# Tuning a minibinder against a bacteriophage protein

The target is a bacteriophage protein, or possibly one domain of it.

Target sequence: MNEITTMPELEACGWFVRTKRTDVDPSGLLVADCSAANDRGSMLATLFAASPNMAEILEIVAADADAGTIMLTSGVRLAIDAALIKAGRKKAPEPVRHFTINGGV

Starting binder: SAFPAYMAGARSPSQLAFYVFSFLESPEIDGLSEDQIIDILAVAARRNRAVFLRTMKRYGELNGFEGAPSLAEKVARRAQ

Backbone model:
Amino acid sequence: MNEITTMPELEACGWFVRTKRTDVDPSGLLVADCSAANDRGSMLATLFAASPNMAEILEIVAADADAGTIMLTSGVRLAIDAALIKAGRKKAPEPVRHFTINGGV
Amino acid sequence: SAFPAYMAGARSPSQLAFYVFSFLESPEIDGLSEDQIIDILAVAARRNRAVFLRTMKRYGELNGFEGAPSLAEKVARRAQ
Repeated sequence: MNEITTMPELEACGWFVRTKRTDVDPSGLLVADCSAANDRGSMLATLFAASPNMAEILEIVAADADAGTIMLTSGVRLAIDAALIKAGRKKAPEPVRHFTINGGV
Repeated sequence: SAFPAYMAGARSPSQLAFYVFSFLESPEIDGLSEDQIIDILAVAARRNRAVFLRTMKRYGELNGFEGAPSLAEKVARRAQ
């Protein structure tokens, strides 16, 4: 269990990304304004609104691979890890020099 | 409708535009008369006429709403 799944559900609203509307919040909360992308703004808002769902699926796939429930090629697994690192949902590997302080060994 | 209060309280041009767009997308609009829609949107137009007009134009283009310019004109007139 981690804070990754605490984000409210997101939706696209034109070129805006918002939290899902509710009875007590019928407009939702504005999360992002993609209007600067002109004609591409609504497509980007749609993609961004789906991004938490995509990240969650990638995390599930990676976890199933670790458990041996599914098989991934090493190339696909590296791509999943890189995407999750880029999204800030996984820590990047630390450089090896961490344990070579002073000597560079 | 909660939207007049949202529009009146918007803290930025982006938030005002968002509330206009969100209202136009809202299912509640199906139960409103044209006059009621104009009155709600006029709140946004009074707050920032340029933002309102740009938002109506973009909304109309995105959704193929040919009536957007006419509605925007009626709202701008009511807002004066």

All structures and binding changes here are computed predictions, not measurements.

## Round 1: T55L

Under T55L, predicted binding to the target is preserved. Binder T55, in helix 5, only grazes target W15, and leucine does the same. The more hydrophobic side chain finds no extra packing, so the starting design remains the template, meaning the best design so far and the basis for the next change.

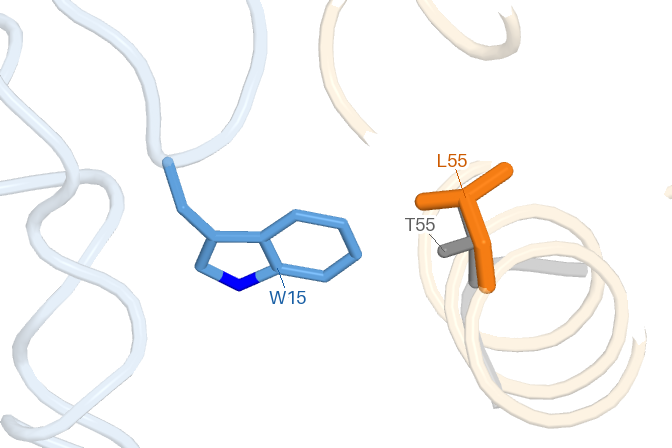
T55L beside target W15, with the old side chain in gray, the new one in orange and the target in blue. In every panel, a dashed line is a polar contact in that particular model; only those that persist from model to model count as bonds in the text.

## Round 2: F21V

Consider F21V. Relative to the template, predicted affinity is raised. In binder helix 2, F21 lies against target C13, G14, W15 and F16, and valine keeps all but G14. Binder A17 now packs against target F16, and binder T55 and Y59 against target W15, although binder S22 loses its hydrogen bond to target R18. The smaller side chain probably lets its neighbors settle closer. F21V joins the template.

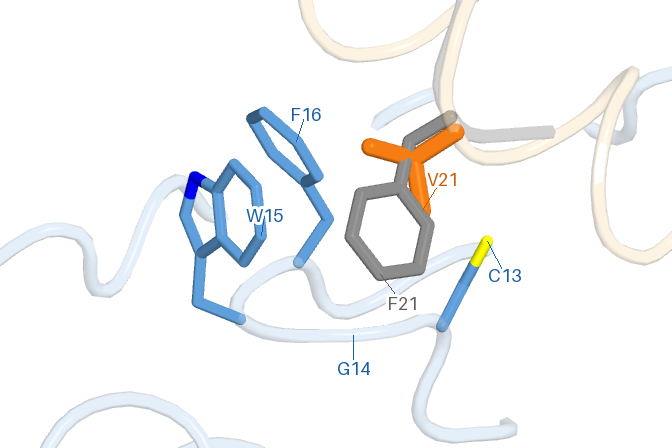
F21V with target C13, G14, W15 and F16.

## Round 3: F18Y

The F18Y variant's affinity is estimated to be lower than the template's. Binder F18, in helix 2, nestles among target F16, R18, G28, L29 and L30. Tyrosine reaches target C13 and hydrogen-bonds to R18 and the S27 backbone, but gives up G28 and L29.

Binder S22 regains its bond to target R18, while in helix 1, binder F3 leaves target P26 and S27, and binder Y6 leaves P26. Accommodating the hydroxyl seems to cost more in loop packing than the new bonds repay. F18 stays.

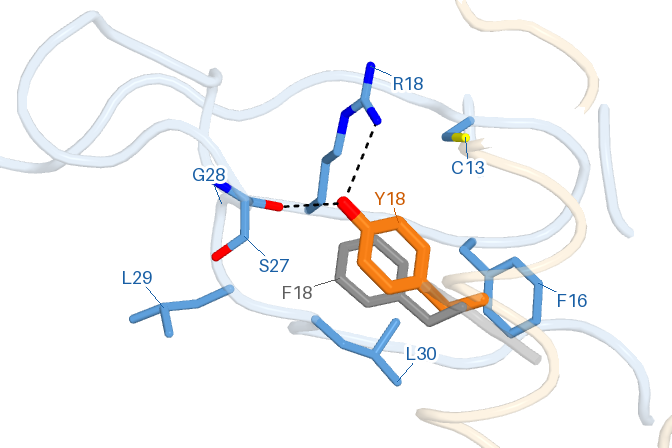
F18Y with target F16, R18 and the loop from S27 to L30.

## Round 4: F18Q

What F18Q does, basically, is reduce predicted binding by a lot. The variant cannot be placed reliably on the target, so there are no new contacts to compare. A flexible, polar amide is presumably a poor substitute for the ring that spans target F16, R18 and G28 to L30. The template is unchanged.

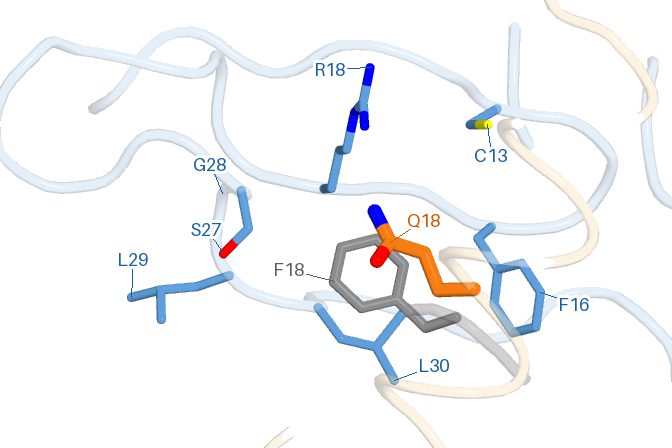
F18Q with target residues including F16, R18 and L30.

## Round 5: S22A

Under S22A, modelled binding is improved. Binder S22, in helix 2, rests against target S27, hydrogen-bonds to its backbone and makes a backbone hydrogen bond with target R21. Alanine merely brushes target C13, R18 and S27. Meanwhile binder F18 gains target C13, and binder F3 loses target P26.

Alanine favors a helix and has no hydroxyl to strip of water, which may outweigh the lost bonds. S22A is carried forward with F21V.

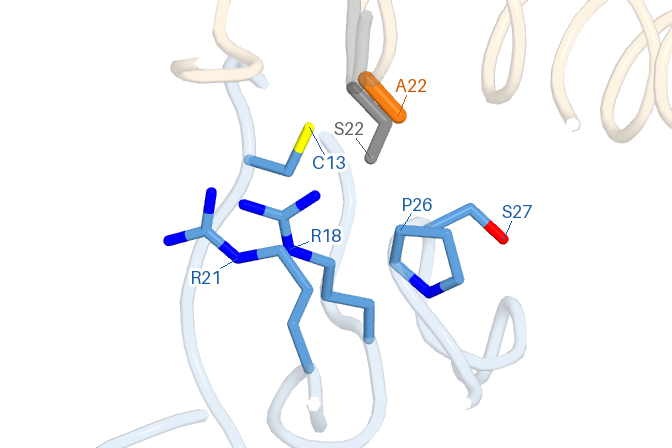
S22A with target C13, R18, R21, P26 and S27.

## Round 6: G67E

Consider G67E. Predicted affinity is neither raised nor lowered to any real degree. Position 67 is in binder helix 6, where neither glycine nor glutamate makes lasting contact with the target. The added charge has no evident partner there, and the template keeps G67.

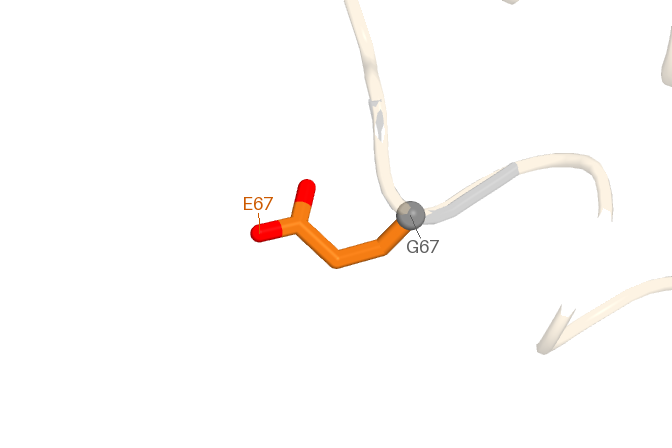
G67E, with no target residue near enough to draw.

## Round 7: A17L, F18Y, V21L, Y59F

With A17L, F18Y, V21L and Y59F together, affinity is estimated to be far lower than the template's. Three changes enlarge binder helix 2 residues around target F16, and the fourth removes the hydroxyl from binder Y59, which leans on target W15 from helix 5.

No trustworthy bound structure emerges. Crowding is plausible, and F18Y already loses on its own, but this round cannot apportion the blame. All four are dropped.

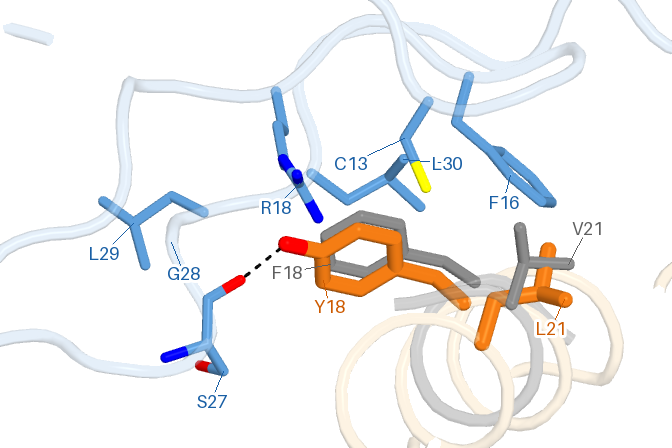
F18Y and V21L with target C13, F16, R18 and S27 to L30.

## Round 8: F18Y

On the template that now carries S22A, F18Y sharply reduces predicted binding. Tyrosine again hydrogen-bonds to target R18 and the S27 backbone while losing G28 and L29. Binder F3 and Y19 also come off target S27, and binder Y6 off target P26.

Seeing this trade in two backgrounds strengthens the inference that packing along the loop matters more than those hydrogen bonds. F18 is retained.

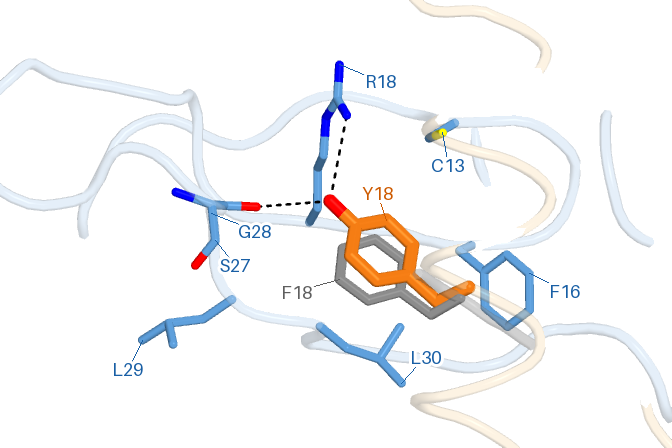
F18Y among target C13, F16, R18 and residues S27 to L30.

## Round 9: L62D

Under L62D, computed binding is essentially preserved. Binder L62, in helix 5, covers target G14, W15 and S42, whereas aspartate only skims W15. You might expect a penalty for that lost packing, and the contacts don't explain its absence. Evidently a residue can touch the target without being essential. With nothing gained, L62 stays.

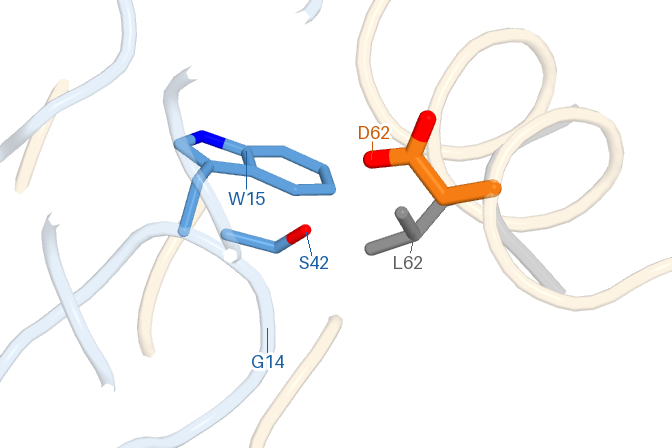
L62D with target G14, W15 and S42.

## Round 10: V21S

Consider V21S. Against the template, predicted affinity is lowered. Binder V21 contacts target C13, W15 and F16, but serine holds only F16, and binder Y59 loses W15 too. Binder A22 picks up target S27, and binder E25 gains packing with target C13 and a salt bridge to R18, yet these don't make up the difference.

Read alongside round 2, this suggests that position 21 needs to be compact while still offering some nonpolar bulk. Valine stays.

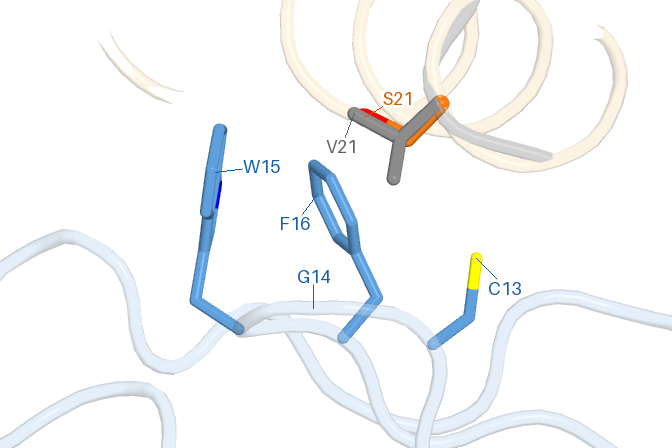
V21S beside target C13, G14, W15 and F16.

## Round 11: Y6L, S14R, F18M, R58Q

The variant with Y6L, S14R, F18M and R58Q has an estimated affinity far below the template's. Each change hits a contact. Binder Y6 lies on target P26 and S27, binder S14 hydrogen-bonds to target D33, and binder F18 fills the site around target F16 and L30. From helix 5, binder R58 packs against target W15 and S35 and bonds to the backbone of S35 and N38.

The variant has no dependable binding geometry, so no single cause can be picked out. None of these changes is kept.

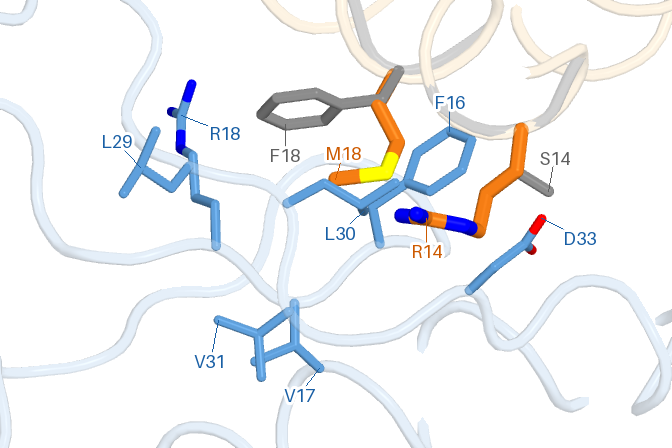
F18M and S14R, laid onto the earlier design's pose, with target residues including F16, R18, L30 and D33.

## Round 12: Y6F

What Y6F does, basically, is leave predicted binding as it was. Both rings reach from binder helix 1 to target P26 and S27. Aromatic rings commonly stack well on proline, and the hydroxyl appears dispensable here. The template keeps Y6.

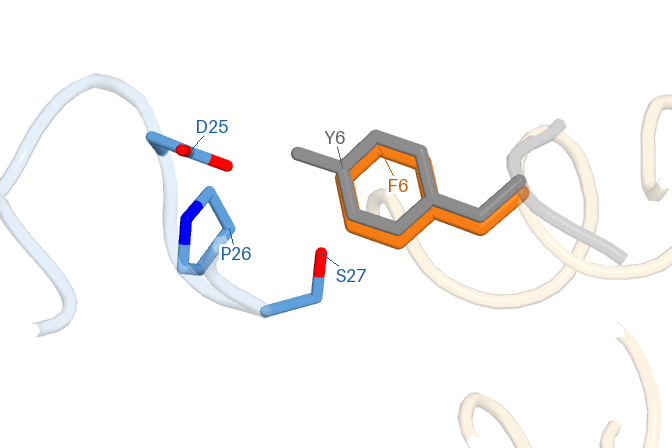
Y6F with target D25, P26 and S27.

## Round 13: A17L, V21I, R58A, L62Y

Under A17L, V21I, R58A and L62Y, predicted binding is severely impaired. In the template, binder A17 grazes target F16, while binder V21, R58 and L62 all meet target W15. The variant enlarges three of these side chains and removes the arginine that bonds to the target backbone at S35 and N38.

Its placement is too uncertain to read contacts from. Overfilling and lost hydrogen bonds could both contribute, and the set is discarded.

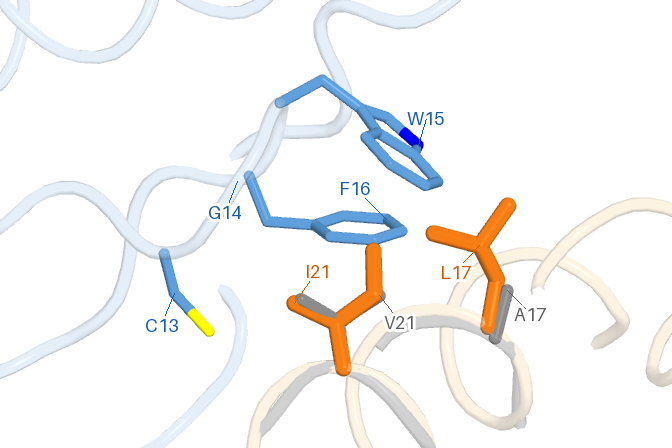
V21I and A17L, overlaid on the earlier design's pose, with target C13, G14, W15 and F16.

## Round 14: A2P, P4A, P13E, S70D

Consider A2P, P4A, P13E and S70D together. Relative to the template, computed affinity is raised. Binder position 2 brushes target P26 before and after, and binder positions 4, 13 and 70, in helices 1, 2 and 6, make no persistent target contact either way.

The contacts don't explain the gain. Moving prolines and adding acidic residues might help the binder's helices start cleanly, but that is a guess, and no single change can be credited. All four enter the template.

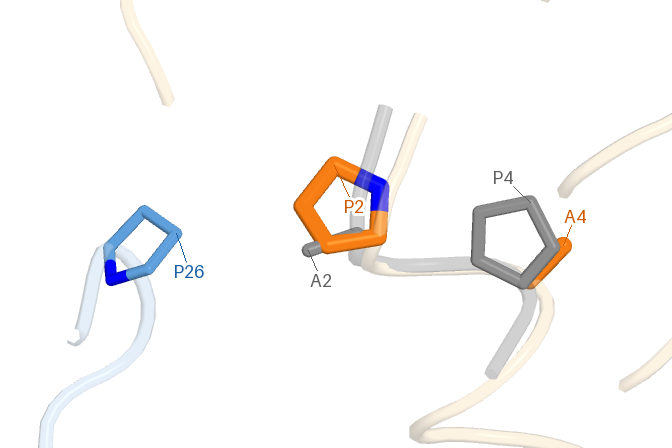
A2P and P4A with target P26.

## Round 15: Y6L, A22D, A50S, G67E

With Y6L, A22D, A50S and G67E, affinity is estimated to be lower than the template's. Where binder A22 makes only glancing contact, aspartate packs against target C13 and S27, forms salt bridges with R18 and R21, and adds a backbone hydrogen bond to R21. Binder P2 also settles onto target P26.

However, binder L6 only grazes target S27, and binder F18 loses target G28 and L29. Binder positions 50 and 67 stay off the interface. The pattern echoes F18Y, with polar contacts gained and loop packing lost, though no change is isolated. The template stands.

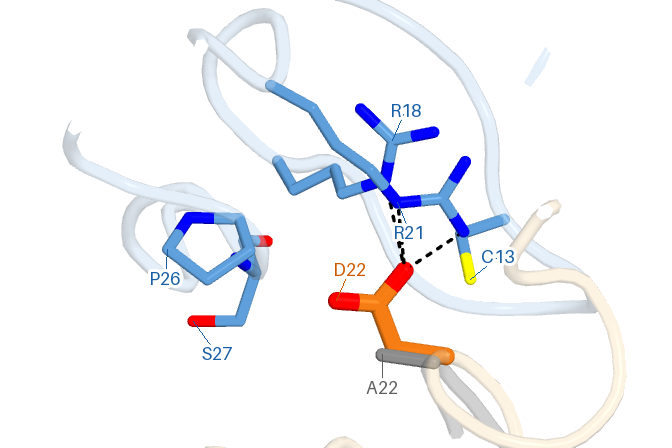
A22D with target C13, R18, R21, P26 and S27.

## Round 16: A17L

What A17L does is reduce predicted binding. Alanine and leucine at this binder helix 2 position both pack against target F16, so the contacts alone give no reason. Leucine may simply be too bulky for a spot that a methyl group already fills. A17 stays.

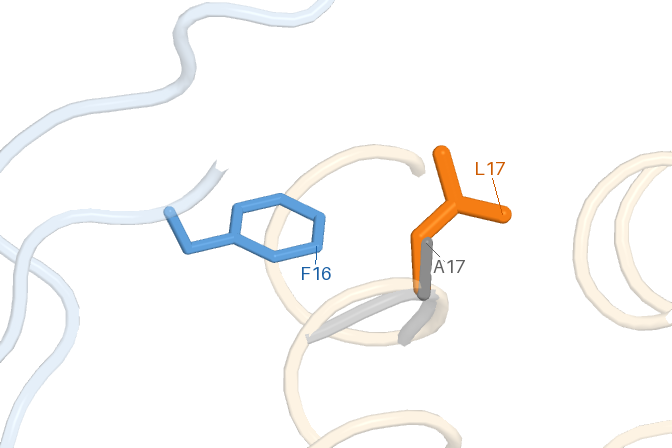
A17L next to target F16.

## The best design and what the target wants

The best design comes from round 14 and carries A2P, P4A, P13E, F21V, S22A and S70D. It is predicted to bind far better than the start, with a confidently modelled interface.

Final sequence: SPFAAYMAGARSESQLAFYVVAFLESPEIDGLSEDQIIDILAVAARRNRAVFLRTMKRYGELNGFEGAPDLAEKVARRAQ

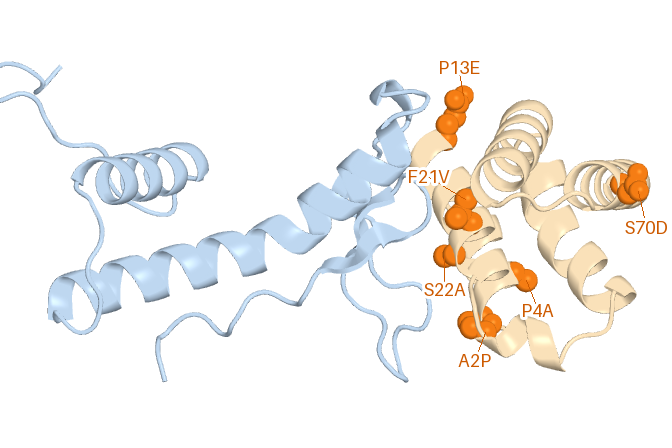
The whole final complex, with the target in pale blue, the binder in pale orange and side chains that differ from the start as orange spheres.

The predictions favor a snug, mostly nonpolar face on binder helix 2. Its center is phenylalanine at 18, against target C13, F16, R18 and G28 to L30. Around it they favor alanine at 17 and 22 and valine at 21, which beats both phenylalanine and serine.

On one flank, binder F3, Y6 and Y19 lay aromatic side chains along the target loop at P26 and S27, and phenylalanine serves about as well at 6. On the other, binder T55, R58, Y59 and L62 surround target W15, with leucine tolerated at 55 and aspartate at 62. The best design also keeps the hydrogen bonds from binder S14 to target D33 and from binder R58 to the target backbone, though neither residue is tested alone.

The predictions argue against tyrosine or glutamine at binder position 18, leucine at 17, and new hydrogen bonds or salt bridges that come at the expense of packing on target W15 or the loop from P26 to L30.